Substitutions in a minibinder directed at a HicB family antitoxin

The site considered here mixes acidic side chains with aromatic and aliphatic ones, spread over helices, strands and loops. A binder must cover the nonpolar surface without leaving the neighboring charged and polar groups stripped of both water and partners. The target is a type II toxin-antitoxin system HicB family antitoxin from Eubacteriales Family XIII. Incertae Sedis, possibly a single domain of it, and the binder is a helical protein of 88 residues. All structures, and all verdicts on whether binding rises, falls or holds, come from computation rather than measurement.

Target sequence: MKYVYPAVLKKDDDGYFISFPDLQNCFTEGEDLSDAIAMAEDVLCLTLYNMEITGESIPEPSDIKEIQPKENETITLICCDTMEYRTYYNSKAVKKTVSIPEWMNEEATAKGINFSALLQESIAEKLGYKVSDNKK

Starting binder sequence: SEEEDAGLSPEERRERRRERRRELFELYGEVLPSVTPEEAILLRFAAQLPDVTDEELREFAEDRGFSEAALEKALRLRRKVERKLARL

A model of the two together, with the target as the first chain:
């Protein structure tokens, strides 16, 4: 699921501290600005993903214009997609034993069909996730 | 941890920090069902900032008016989790 939340970046001597006004439990640090943005994207995604799987209520994002930065603070928007987080960071493979008709196995094998990839693609579709083709 | 990061690119160091955050998040998640809301907030703060000192965690708790009992329990659970990580 896609989200956009405002983040407050506070610069200090050692880099940046990042917090999210709408998310009381969402914090990180960065060594420099690019690291801070990357770490903020990761922690936002981890926090929201955890709320999704636990069924916790997800607060509406504040309007960035209503957030007043203090001295040494910068306000920015941070984006994340928890689906990308699921597919990238929590994609441990499990084995499933299945039975298919002999003719189906023989013809699919002859065509070089990847059974695991096909099964994953079909399951993702049934769950309502889009699967992109990366053959380009 | 800094010795293990020697020779890594900035992106490789960042990925290691992300992986450690996820590990801590999972380990603390095992205890979250048995803690109060104040204790849970403290444990999540420590999981997301693994290098935070006990003094910084105390300051965070005091700024929010959390009880000393909640802080003491969070510190005990943090040390338990840190011992588990040290055995890996």
């Amino acid at each position: 699921m896609k989200y956009v939340y405002p983040a407050v970046l506070k610069k200090d001597d050692d880099g940046y501290f990042i917090s999210f006004p709408d998310l009381q439990n969402c914090f990180t640090e960065g060594e420099d600005l690019s690291d801070a943005i990357a770490m903020a994207e990761d922690v936002l995604c981890l926090t929201l993903y955890n709320m999704e799987i636990t069924g916790e209520s997800i607060p509406e994002p504040s309007d960035i214009k209503e957030i007043q930065p203090k001295e040494n603070e910068t306000i920015t928007l941070i984006c994340c997609d928890t689906m990308e987080y699921r597919t990238y960071y929590n994609s441990k493979a499990v084995k499933k034993t299945v039975s298919i008709p002999e003719w189906m196995n023989e013809e699919a094998t002859a065509k070089g069909i990847n059974f695991s990839a096909l099964l994953q693609e079909s399951i993702a579709e049934k769950l309502g996730y889009k699967v992109s083709d990366n053959k380009k | 941890s800094e010795e293990e990061d020697a020779g890594l690119s900035p992106e490789e160091r960042r990925e290691r920090r992300r992986e450690r955050r996820r590990e801590l998040f999972e380990l603390y998640g095992e205890v979250l069902p048995s803690v109060t809301p104040e204790e849970a907030i403290l444990l999540r703060f420590a999981a997301q900032l693994p290098d935070v000192t006990d003094e910084e965690l105390r300051e965070f708790a005091e700024d929010r008016g959390f009880s000393e009992a909640a802080l003491e329990k969070a510190l005990r659970l943090r040390r338990k989790v840190e011992r588990k990580l040290a055995r890996l």

Each step alters the parent, meaning the best design so far. All substitutions are in the binder.

In step 1, Q48G is predicted to improve binding. Gln48, in binder helix 3, hydrogen-bonds to the backbone of target Asn25 and Phe27 and rests against Cys26 and Val43. Glycine only grazes target Phe27, Thr28 and Glu29, and binder Phe25 loses touch with target Asn50. These losses do not explain the gain, although removing the side chain may relieve crowding. The variant becomes the parent.

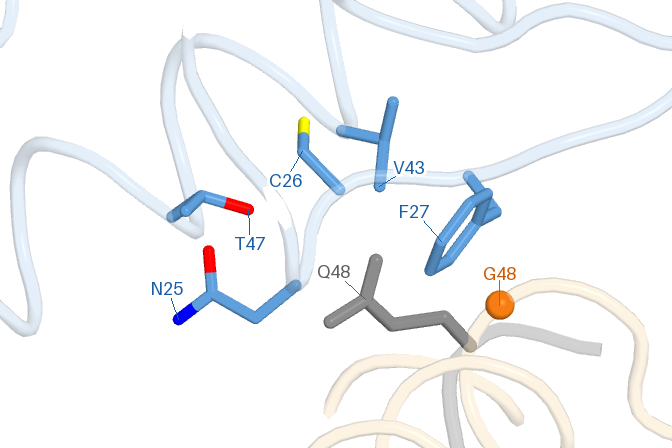
Q48G near target Asn25, Cys26 and Phe27, with the old side chain in gray, the new residue in orange and target residues in blue. Each close-up shows one of several predicted models, with close polar atoms joined by dashes; only those that persist from model to model count as bonds in the text.

In step 2, F25R is expected to hurt greatly. Phe25, in binder helix 2, lies against target Leu46, whereas the arginine variant has no reliable modelled pose. A charged group is probably a poor replacement for a ring beside this leucine.

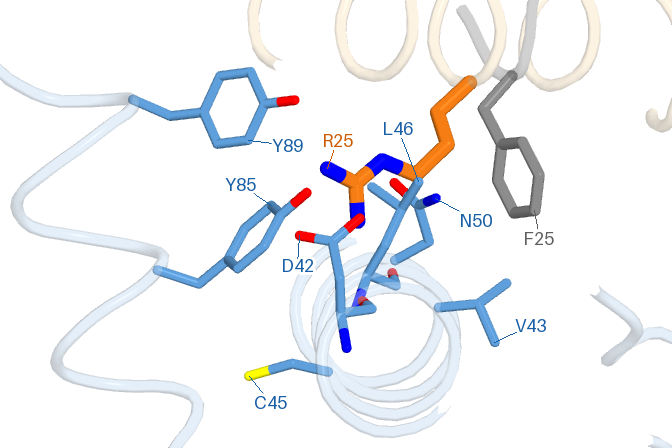
F25R near target Leu46 and Asn50, with the variant superimposed on the parent's pose.

Step 3 makes R22E/F25Y/I41L/F60V, and predicted binding is sharply reduced. In the parent, Arg22 forms a salt bridge with target Asp42 and lies against Tyr85, Tyr88 and Tyr89. Binder Phe25 meets target Leu46, Ile41 meets Gln24 and Phe27, and Phe60 also meets Phe27. The variant cannot be placed with confidence. Repulsion between the new glutamate and Asp42 is plausible, but no single substitution can be blamed.

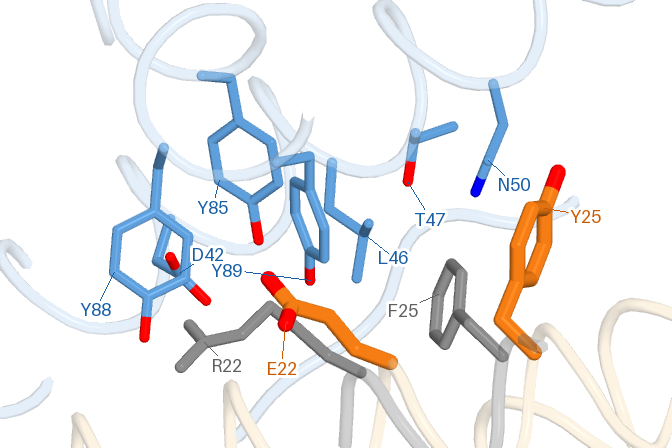
R22E and F25Y near target Asp42, Leu46 and Tyr89, with the variant superimposed on the parent's pose.

R21Q, in step 4, is predicted to be very harmful. From helix 2, Arg21 pairs with target Asp42, hydrogen-bonds to Thr28 and the Met39 backbone, and touches Val43. No dependable pose emerges with glutamine, which is shorter and neutral and may be unable to replace that network in this parent.

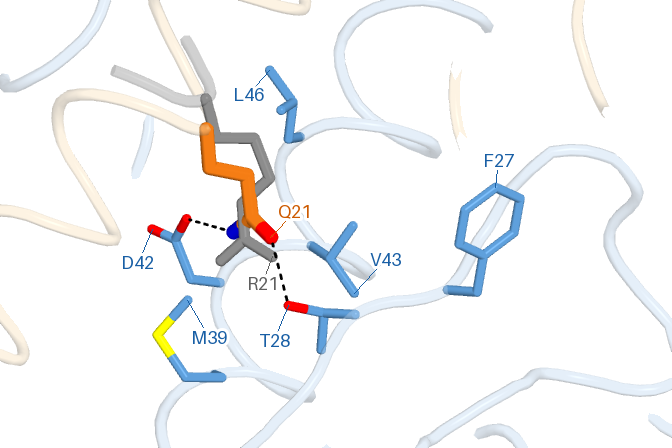
R21Q near target Thr28, Met39, Asp42 and Val43.

In step 5, R44M is predicted to impair binding severely. Arg44, in helix 3, leans on target Asn25, and methionine leaves the pose uncertain. So modest a contact does not account for the result, though a polar side chain may suit this loop better.

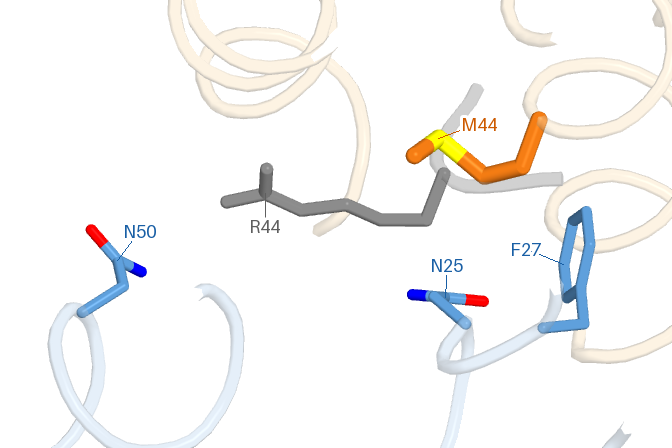
R44M near target Asn25 and Phe27.

Step 6 introduces E56R, which is expected to help. Glu56, in helix 4, has no persistent target contact. Arginine brushes target Phe17, while binder Arg21 gains contact with target Leu46. These changes are small, so the benefit may come from reversing a negative charge near an acidic surface. Arg56 is carried forward.

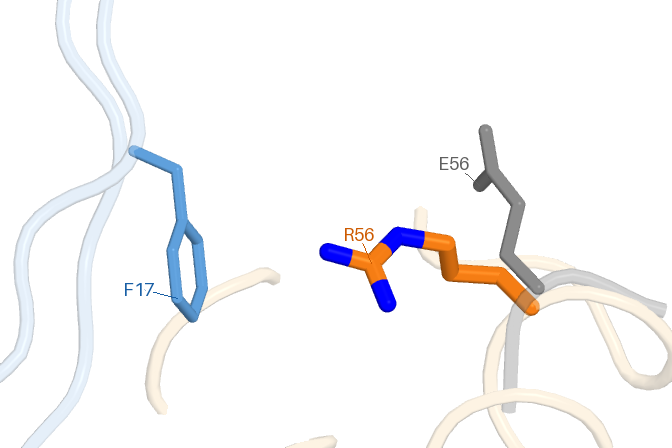
E56R near target Phe17.

Step 7 applies R21Q to this new parent, and predicted binding falls steeply. Glutamine hydrogen-bonds to target Thr28 and Asp42 and still touches Val43, but gives up the salt bridge, the Met39 backbone bond and the Leu46 contact. Binder Phe25 reaches target Asn50, Ile41 reaches Asn25, and Arg44 bonds to the Phe27 backbone, apparently without making up the loss.

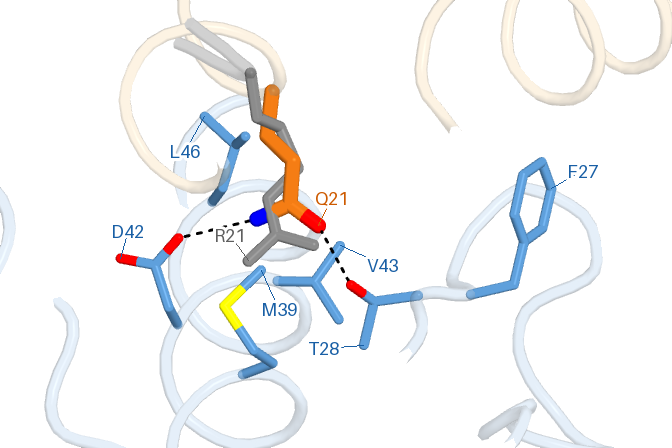
R21Q near target Thr28, Asp42, Val43 and Leu46.

In step 8, R14K is predicted to be highly harmful. Arg14, in helix 2, forms a salt bridge with target Asp35 and lies across Ala38 and Met39. The lysine variant has no trustworthy pose. Since the charge is preserved, the reach and flat shape of the guanidinium group probably matter.

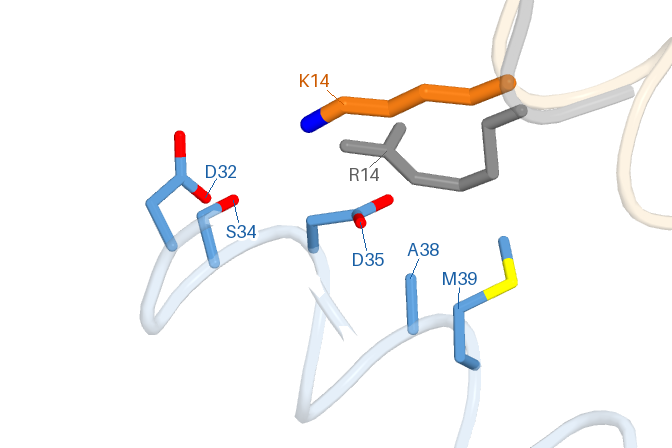
R14K near target Asp35, Ala38 and Met39.

With F45M, in step 9, predicted binding is reduced. Phe45, in helix 3, sits against target Phe17 and Phe27, while methionine retains only Phe27. A broad ring seems to cover this aromatic patch better than a flexible chain.

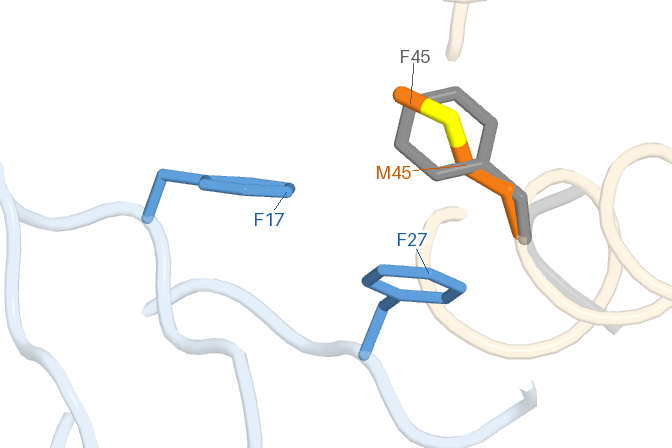
F45M near target Phe17 and Phe27.

In step 10, R21F is expected to hurt badly. The arginine's links to target Thr28, Met39 and Asp42 give way to a complex with no well-defined pose. Phenylalanine might suit nearby Val43 and Leu46, but its side chain cannot hydrogen-bond to Thr28, a likely cost.

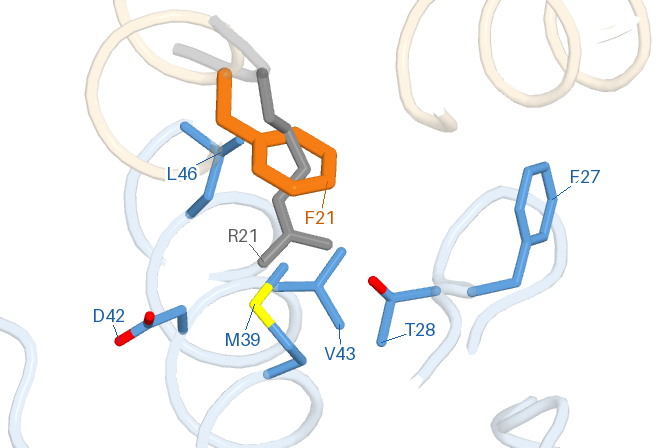
R21F near target Thr28, Asp42, Val43 and Leu46.

R17I, in step 11, is predicted to impair binding strongly. Arg17, in helix 2, pairs with target Asp35 and touches Met39, and isoleucine keeps only the latter contact. Binder Arg18 gains a salt bridge to target Asp42, while Arg21 loses its bond to the Met39 backbone. Nonpolar contact alone appears insufficient at position 17.

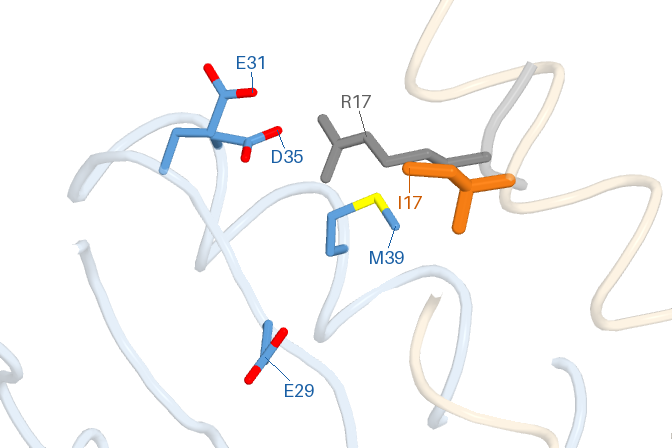
R17I near target Asp35 and Met39.

In step 12, I41T is predicted to be helpful. Ile41, in helix 3, contacts target Gln24 and Phe27. Threonine gives up Gln24, stays against Phe27 and adds a hydrogen bond to Asn25. Its hydroxyl and methyl groups plausibly suit this boundary between a polar loop and an aromatic ring. The variant becomes the parent.

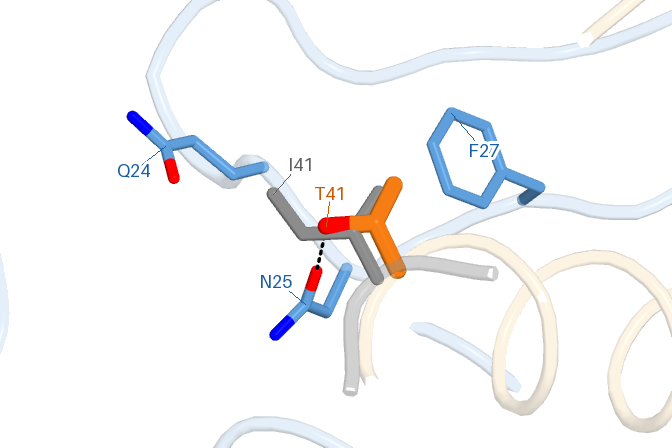
I41T near target Gln24, Asn25 and Phe27.

Step 13 makes L49Q, which is expected to hurt. Leu49, in the loop after helix 3, lies against target Phe17, Phe27, Thr28 and Glu29. Glutamine loses Phe27 and gains no hydrogen bond, suggesting that this strand surface prefers nonpolar cover.

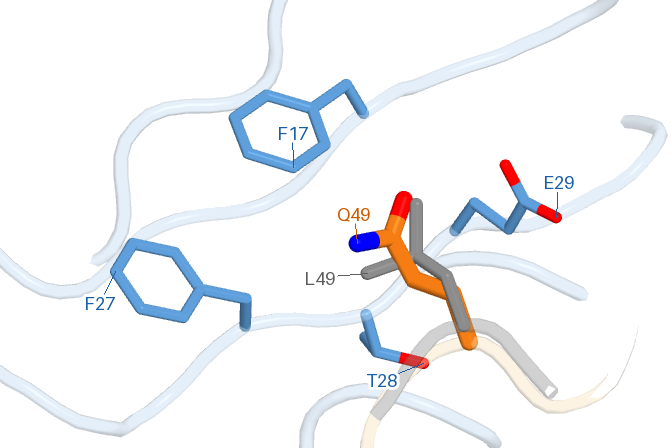
L49Q near target Phe17, Phe27, Thr28 and Glu29.

For R18Y/F25W/A40D/R64G, in step 14, predicted binding is greatly reduced. In the parent, Arg18 touches target Asp42, Phe25 touches Leu46 and Arg64 touches Phe27, while Ala40 has no lasting contact. The variant yields no convincing pose. Added bulk, a new negative charge and a glycine in a helix could each contribute, and their effects cannot be separated.

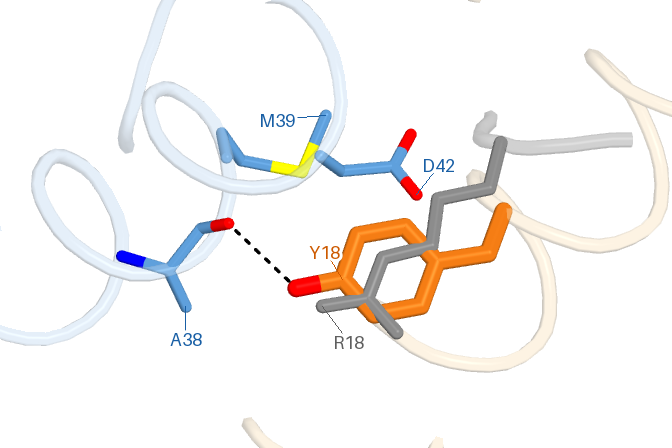
R18Y near target Ala38, Met39 and Asp42.

In step 15, R56K is predicted to be harmful. In the current parent, Arg56 forms salt bridges with target Asp12 and Glu29, whereas lysine holds only Asp12. The wider guanidinium group is probably better able to span these carboxylates.

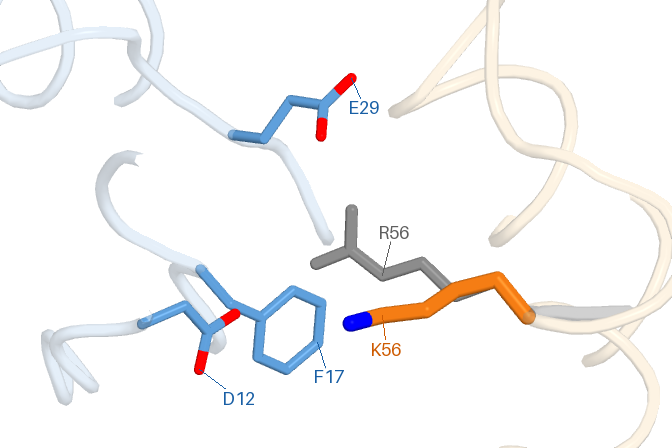
R56K near target Asp12, Phe17 and Glu29.

Step 16 tests R14K in the parent that now contains Thr41, and predicted binding drops sharply. The arginine's contacts with target Asp35, Ala38 and Met39 disappear, and lysine merely skims Ser34. Binder Arg21 also loses its bond to the target Met39 backbone. As in step 8, charge alone seems inadequate.

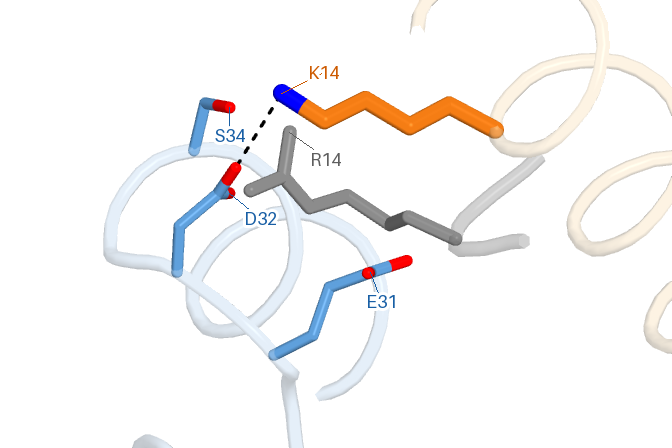
R14K near target Glu31, Asp32 and Ser34, with the parent superimposed on the new pose.

In step 17, R18I/E19R/R21Q/L88Q is predicted to improve binding. Ile18 keeps the contact that Arg18 makes with target Asp42 and adds Met39. Gln21 retains target Thr28 and Val43 but loses the Asp42 salt bridge, the Met39 backbone bond and Leu46. Binder positions 19 and 88 have no stable target contact before or after. Binder Arg22 now reaches target Leu46 and hydrogen-bonds to Tyr85, and Phe25 reaches Thr47. Because R21Q alone is predicted to be very harmful in earlier parents, its effect evidently depends on context. Repacking along helix 2 may offset the lost charge, but no one substitution can be credited. The whole set is carried forward.

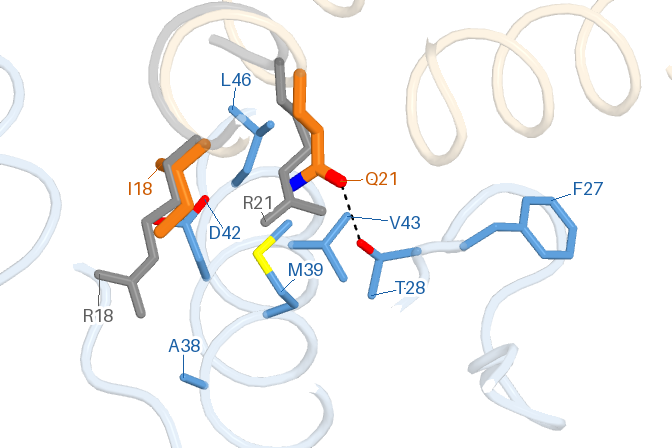
R21Q and R18I near target Thr28, Met39, Asp42 and Val43.

In step 18, E15D/Q21S/A40T/R56E is expected to hurt severely. Ser21 loses the glutamine's hold on target Thr28 and Val43 and only grazes Leu46, and Glu56 forfeits the salt bridges to target Asp12 and Glu29. Binder Asp15 loses a faint contact with target Tyr88, while Thr40, like alanine, just brushes Asn25. Binder Arg13 gains a salt bridge to target Glu31, but Arg22 leaves Leu46. Positions 21 and 56 are the likeliest causes, though neither is isolated here.

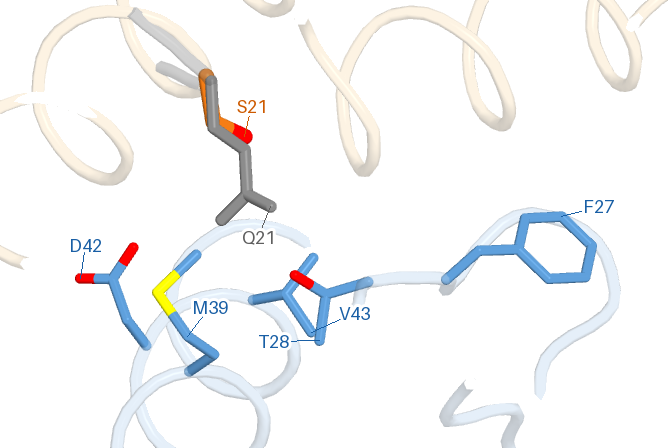
Q21S near target Thr28, Asp42 and Val43.

The best design is that of step 17, which carries R18I/E19R/R21Q/I41T/Q48G/E56R/L88Q. Its modelled interface is confident, and its predicted binding is far better than that of the starting binder.

Final binder sequence: SEEEDAGLSPEERRERRIRRQRELFELYGEVLPSVTPEEATLLRFAAGLPDVTDERLREFAEDRGFSEAALEKALRLRRKVERKLARQ

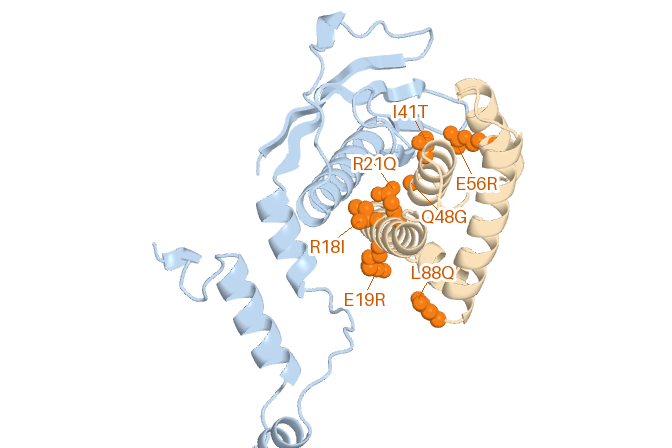
The final complex, with the target in pale blue, the binder in pale orange and side chains that differ from the start as orange spheres.

Against this target, the predictions favor arginine facing the acidic residues: binder positions 14 and 17 at Asp35, position 56 between Asp12 and Glu29, and, on less direct evidence, position 22 at Asp42. They favor nonpolar cover from binder Phe45 and Leu49 over target Phe17 and Phe27, and from Phe25 at Leu46. Near the target's Asn25 loop, they favor threonine at 41, arginine over methionine at 44, and glycine over glutamine at 48. Position 21 appears to need a hydrogen bond to target Thr28, from arginine or from glutamine accompanied by the other step 17 substitutions, which include isoleucine at 18 against Met39. The predictions disfavor lysine for arginine at 14 or 56, glutamate at 56, isoleucine at 17 or phenylalanine at 21, and replacing the nonpolar side chains at 25 and 49 with arginine and glutamine, respectively.